Editing an antibody against an Enterococcus VRR-NUC protein

The target is a VRR-NUC domain-containing protein from Enterococcus raffinosus: MQIETRKEGATSGDLRKLLENYGGLCWKVDSDAGVPDRFCGLPGWSFFAEVKKQGEEPRPLQRKQIERLHLLGLDAFSIAGKSGLEEFEQEYLANRFEKKEKTEVRLLDYPD

The starting binder is an antibody Fv: VH: QVQLRESGPGLVKPSQTLSLTCTVSGDSITNLYYYWNWIRQRPGRGLEWIGYIGVNGIIKYNPSLRSRIAISLETAKNQLSLRLSSVSAADTAIYYCARDKIDFEPFRPLNRIDFWGQGTLVTVSS VL: DIQMTQSPSSLSASVGDRVTITCRASHNVGRNLNWYQQKPGKAPKLLIYAASKLQSGVPSRFSGSGSRTDFTLTISSLQPEDFAAYYCQQGSNLPYTFGQGTRLEIK

Co-folded model of the target and the binder:
Amino acid sequence: MQIETRKEGATSGDLRKLLENYGGLCWKVDSDAGVPDRFCGLPGWSFFAEVKKQGEEPRPLQRKQIERLHLLGLDAFSIAGKSGLEEFEQEYLANRFEKKEKTEVRLLDYPD
Amino acid sequence: QVQLRESGPGLVKPSQTLSLTCTVSGDSITNLYYYWNWIRQRPGRGLEWIGYIGVNGIIKYNPSLRSRIAISLETAKNQLSLRLSSVSAADTAIYYCARDKIDFEPFRPLNRIDFWGQGTLVTVSS
Amino acid sequence: DIQMTQSPSSLSASVGDRVTITCRASHNVGRNLNWYQQKPGKAPKLLIYAASKLQSGVPSRFSGSGSRTDFTLTISSLQPEDFAAYYCQQGSNLPYTFGQGTRLEIK
């Protein structure tokens, strides 16, 4: 079955929760082959992202589409596993955005 | 062989606008993989990034200077320019233009500033 | 802004010595860390990019290592032409920021 939920790694749901902790959002998008399947937003910043299994690298077509997006001025990331999400947070979120306090974190209502 | 050369007045009076031009030879400034930077080096203060511009229309400025900076491309002359308004003695520095190449590694883009102009000294003095 | 702190600020060494310069970032910059050499009166010259990759035309005695916040530039056998200032620079977040520099002097 093509739906492989993680048991030991990170998923797009973990990316969504991470962005929600910073006041952001993460939507699934349908697009051409190789384009990251999430469109994400934070105050003043939006980007495409995909979450892959730990240790997994983007395939050639995915690399090409990510490069193409960047050349158009659109940020795009391929994030591998829990360690990849931690590195992404520390490199791109922690010094640029304010993390919500636990009591102020509200779950964003996502369409079913 | 890529070469960058800064030009402009070496002396600017306080409150005026500093204007510099960078002429690029051996490469086209319209290449999509490059961003063209201005970087300055103030006496005893090290290097400070001013901003960059790409042919794709992306312009980014150092927030500390953003209200005073304008960077533009003149593609017909293969040149980029810097204007810095309302200058003071604190803006006295050597100004460099430089080529920034973006490589895409798995997970994130990586930059490298691989070619620099010789630099031009601008002194702000009354 | 991400602060980049180099150590030491100044270093004296002899030709043939092994030299190590460190750079610490105030926040995680991944591997987007570059090293530059600047000789007096000259523009900076790129030595190392992506923390550890050697720029074309740079002698193999230069090497870089590290990730996240702690980075090292190593010169394995110092040559007379290596006496210069060295700067690290992060490109992970704008504005790009540079270390304060390390001056490498003879003797």

Binder residues are marked heavy or light and numbered sequentially along each chain; unmarked residues are the target's. The heavy chain starts out against a helix bearing E67, H70 and L71, with its CDR-H3 loop reaching P58 and the strand residue S78. The light chain meets an acidic helix bearing E87 and E91. All structures and binding outcomes here are computed, not measured. Each step edits the working design, the best so far.

The first step is heavy F107Y, at a CDR-H3 phenylalanine resting against S78. Does it leave predicted affinity intact? Yes, essentially unchanged. Tyrosine rests against S78 too, so its hydroxyl seems to add little. The working design keeps phenylalanine.

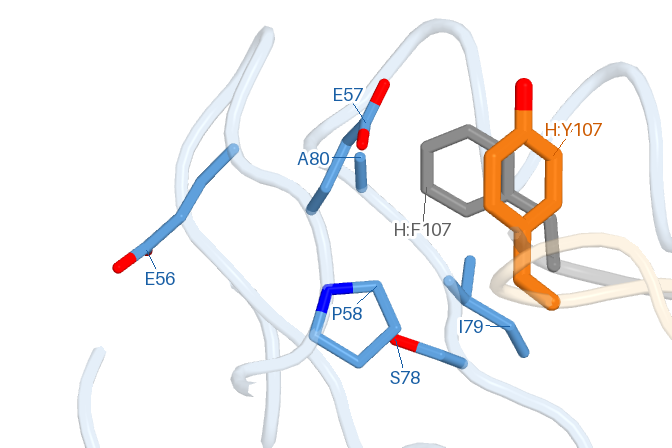
Heavy F107Y near S78 and I79, with the old side chain gray, the new one orange and target residues blue. These views use one predicted model apiece and draw its polar contacts as dashes; the text counts only contacts that most of the models share.

Next door, heavy P106S replaces a proline lying against P58. What is the predicted outcome? A large reduction, and the edit is dropped. The variant cannot be placed reliably on the target. Proline restricts the backbone, so serine may leave the loop too loose.

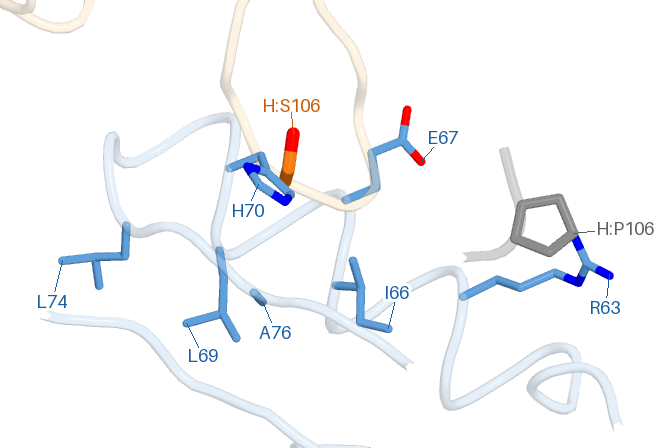
Heavy P106S, overlaid on the working design's pose, near R63, I66 and H70.

Heavy R108G removes a CDR-H3 arginine that forms a salt bridge with E91. Is the variant predicted to be a stronger binder or a weaker one? Much stronger, and it becomes the working design. Glycine only grazes F77 and Y92, but heavy E105 gains a salt bridge with R63. Heavy P106 now also packs against R63 and shares a backbone hydrogen bond with S78. Shedding the bulky side chain probably lets the loop seat better.

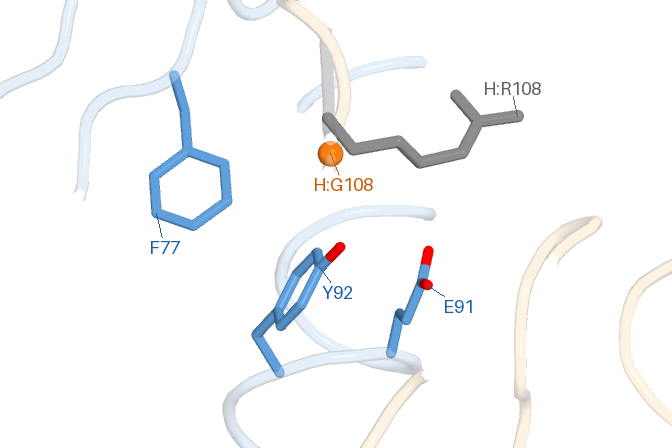
Heavy R108G beside F77, E91 and Y92.

The next step is heavy I58V + I102L + P106G. Heavy I58, in CDR-H2, lies against G73; heavy I102, in CDR-H3, has no lasting target contact; heavy P106 holds P58, R63 and S78. In the prediction, is this a gain, a loss or a wash? A large loss, so none is kept. Valine only brushes G73, leucine and glycine make no lasting contact, and the salt bridge to R63 disappears. Losing proline is a plausible cause, but this step cannot separate the edits.

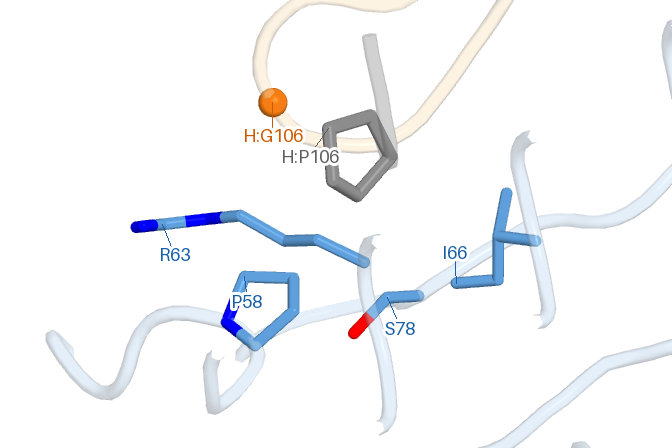
Heavy P106G near P58, R63 and S78.

Heavy I58V + I102L changes the same isoleucines, one on G73 and one without steady contact, while retaining proline. Is it expected to bind better or worse than the working design? Far worse, and it is set aside. No dependable pose emerges, so the pair is costly in this background even with proline present. The contacts do not explain why.

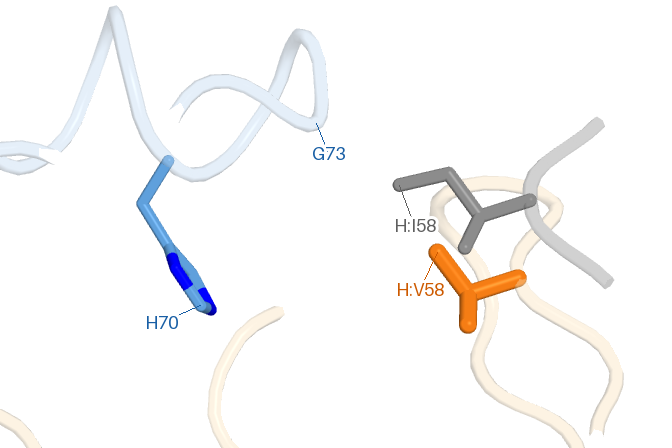
Heavy I58V near H70 and G73.

Heavy Y33G removes a CDR-H1 tyrosine that hydrogen-bonds to E67 and packs against E67 and L71. Does predicted binding improve? No, it falls sharply, and tyrosine stays. The variant has no clear placement on the target. Glycine offers neither a ring nor a polar side chain, which probably costs an anchor on this helix.

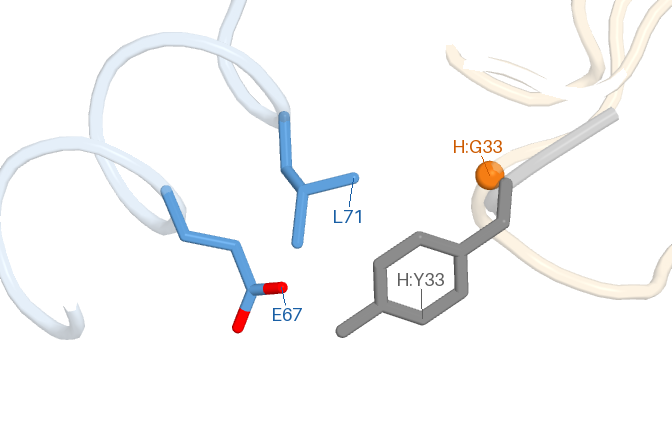
Heavy Y33G, overlaid on the working design's pose, beside E67 and L71.

Heavy Y33G + P106G replaces both the tyrosine on E67 and L71 and the proline on P58, R63 and S78. Is modelled affinity preserved? No, it drops steeply, and the pair is discarded. The glycines only skim L71, P58 and S78. Neighbors shift: heavy N56 trades its hydrogen bond to L71's backbone for packing on L72, and heavy F104 moves from L71 to I66. The added flexibility evidently does not make up for the missing tyrosine.

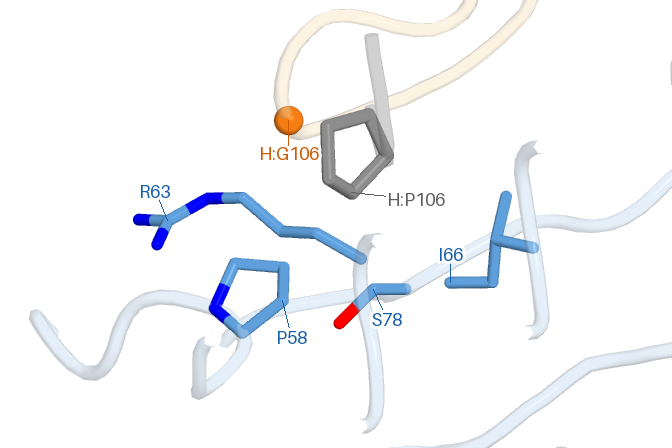
Heavy P106G, from the double edit, near P58, R63 and S78.

Light S92G alters a CDR-L3 serine that touches and hydrogen-bonds to E91. What happens to predicted binding? It declines, so serine remains. Glycine's backbone bonds to R96 and heavy F107 gains contact with F88, but these apparently cannot replace a hydroxyl paired with the glutamate.

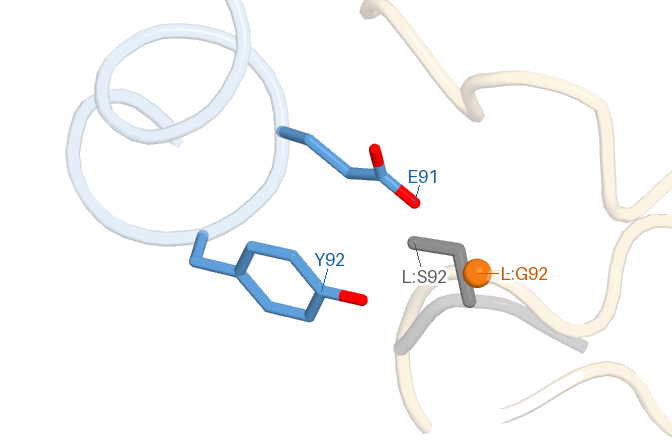
Light S92G beside E91 and Y92.

Heavy G54N + I102L + F107M changes a CDR-H2 glycine and a CDR-H3 isoleucine, neither in steady contact, plus the phenylalanine on S78. Does the prediction describe a stronger binder or a weaker one? A stronger one, and all three edits enter the working design. Methionine packs against I79, G84, E87 and F88, and its backbone hydrogen-bonds to Y92. Asparagine grazes L71, leucine still makes no steady contact, and the salt bridge to R63 is lost. A flexible, nonpolar side chain may fit the patch around I79 and F88 better than a ring, though no edit can be credited alone.

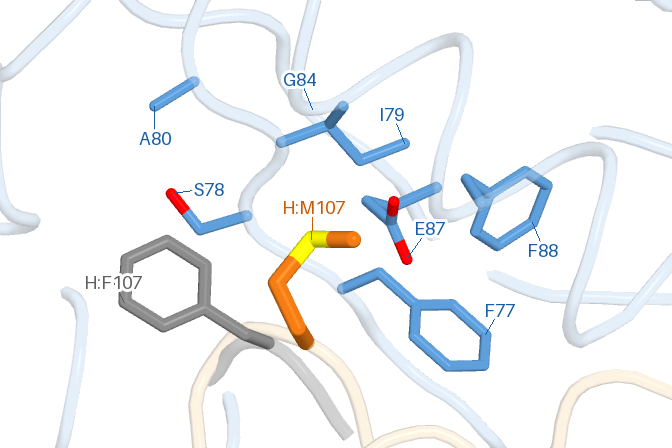
Heavy F107M among I79, G84, E87 and F88.

Now take heavy I58V + light N28R. The isoleucine currently lies against L72 and G73, while the CDR-L1 asparagine hydrogen-bonds to E87 and touches Q90 and E91. Is this a predicted gain, loss or wash? A gain, and both are carried forward. Arginine forms salt bridges with E86 and E87 and still touches Q90. Valine keeps isoleucine's contacts, and heavy N54 now bonds to L71's backbone. Charge pairing is the likelier explanation, although it is not isolated. Heavy V58 and L102, costly together earlier, now coexist, so their effect seems to depend on their surroundings.

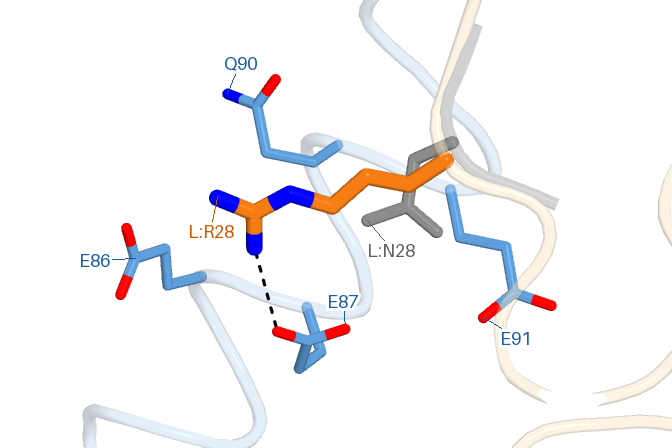
Light N28R beside E86, E87 and Q90.

Light N93Q lengthens a CDR-L3 amide that hydrogen-bonds to E91's backbone. Would predicted binding be better or worse? About the same, so asparagine stays. Glutamine keeps that bond, adds one to N95 and touches R96, while light I2 loses contact with N95. These changes may offset each other.

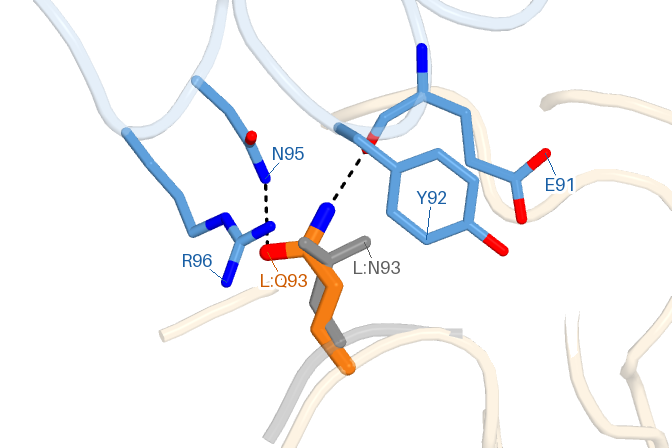
Light N93Q near E91, N95 and R96.

Heavy G108S + light R28N replaces the glycine grazing F77 and Y92 and the arginine paired with E86 and E87. Does modelled binding go up? No, it is far worse, and neither is kept. Serine bonds to E91 and the salt bridge to R63 returns, but asparagine's hydrogen bond to E87 replaces arginine's salt bridges, and heavy M107 loses its bond to Y92. Lost charge, a disturbed loop or both could be responsible.

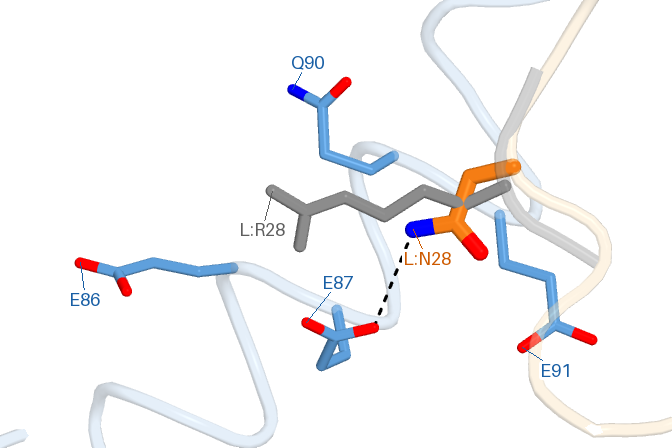
Light R28N beside E86, E87, Q90 and E91.

Heavy Y33H puts a smaller ring in place of the tyrosine on E67 and L71. Does predicted affinity hold? Yes, with no real change, and the working design retains tyrosine. Histidine touches and hydrogen-bonds to E67 but leaves L71. Set beside the glycine result, this suggests that engaging E67 is the more important job.

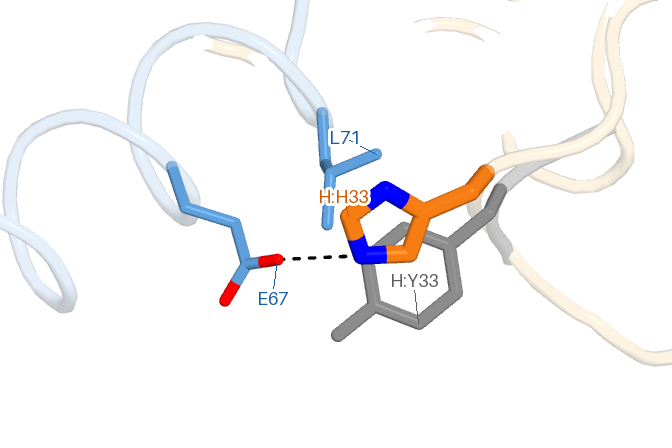
Heavy Y33H beside E67 and L71.

Heavy Y33H + heavy G108F + light R28L changes that tyrosine, the glycine near F77 and Y92, and the arginine on E86 and E87. What is the computed outcome? A large reduction, so the set is dropped. Histidine now only brushes E67, phenylalanine presses against E87 and E91, and heavy P109 leaves H70. Leucine touches Q90 and E91 but cannot form salt bridges. Since histidine alone is tolerated, suspicion falls on added bulk in the loop and lost charge.

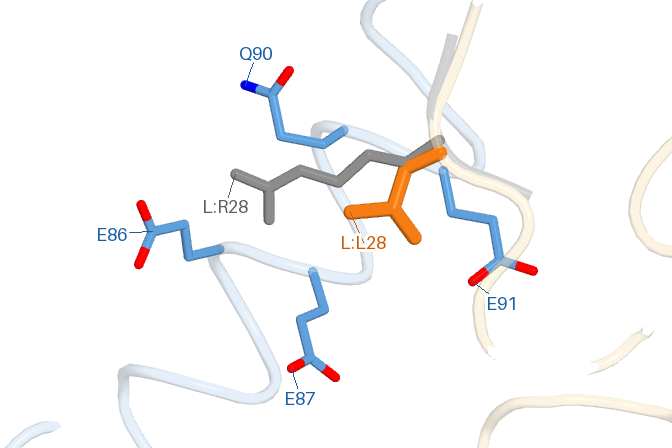
Light R28L beside E86, E87, Q90 and E91.

Heavy P106T replaces the proline that packs against P58, R63 and S78 and bonds to S78's backbone. Is the predicted binder stronger or weaker? Weaker, and proline stays. Threonine only grazes P58. Heavy M107 takes over the bond to S78 but loses its bond to Y92, and heavy Y33 loses its bond to E67. As with serine, the loop probably misses proline's rigidity.

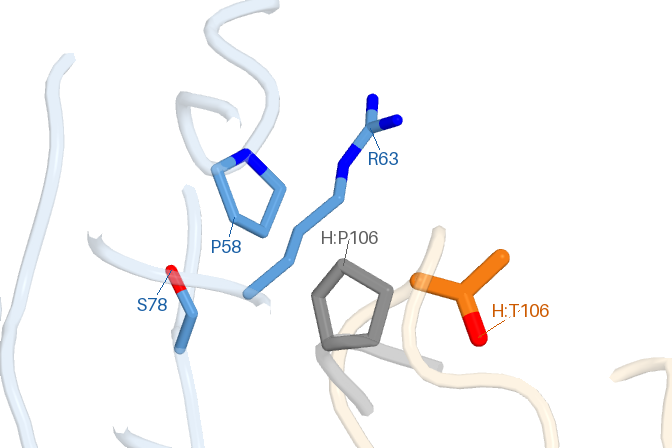
Heavy P106T near P58, R63 and S78.

The best design carries heavy G54N + I58V + I102L + F107M + R108G and light N28R. It has a confidently modelled interface and is predicted to bind far better than the start: VH: QVQLRESGPGLVKPSQTLSLTCTVSGDSITNLYYYWNWIRQRPGRGLEWIGYINVNGVIKYNPSLRSRIAISLETAKNQLSLRLSSVSAADTAIYYCARDKLDFEPMGPLNRIDFWGQGTLVTVSS VL: DIQMTQSPSSLSASVGDRVTITCRASHRVGRNLNWYQQKPGKAPKLLIYAASKLQSGVPSRFSGSGSRTDFTLTISSLQPEDFAAYYCQQGSNLPYTFGQGTRLEIK

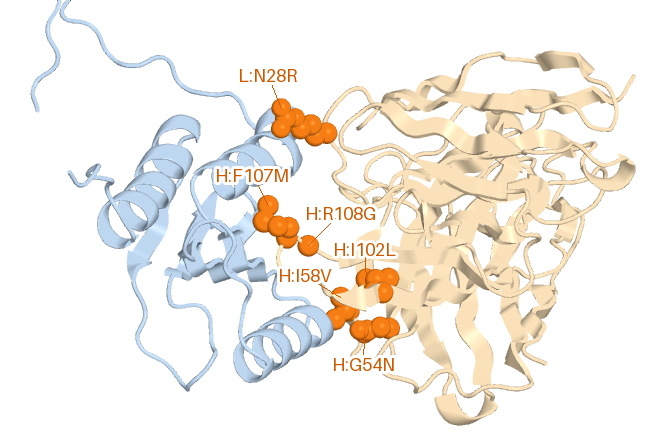
The final complex, with the target pale blue, the binder pale orange and side chains that differ from the start as orange spheres.

The predictions favor a CDR-H3 with proline at heavy 106, against P58, R63 and S78, and glycine at heavy 108. Between them, methionine at heavy 107 appears to suit the nonpolar I79 and F88. Heavy 33 wants a hydrogen-bonding ring for E67, either tyrosine or histidine. The acidic helix seems to prefer arginine at light 28 for E86 and E87, serine at light 92 for E91, and an amide at light 93. The methionine and arginine preferences rest on combined edits. The predictions argue against replacing heavy P106, cutting heavy Y33 or light S92 to glycine, and enlarging heavy G108, even when the larger residue offers a salt bridge.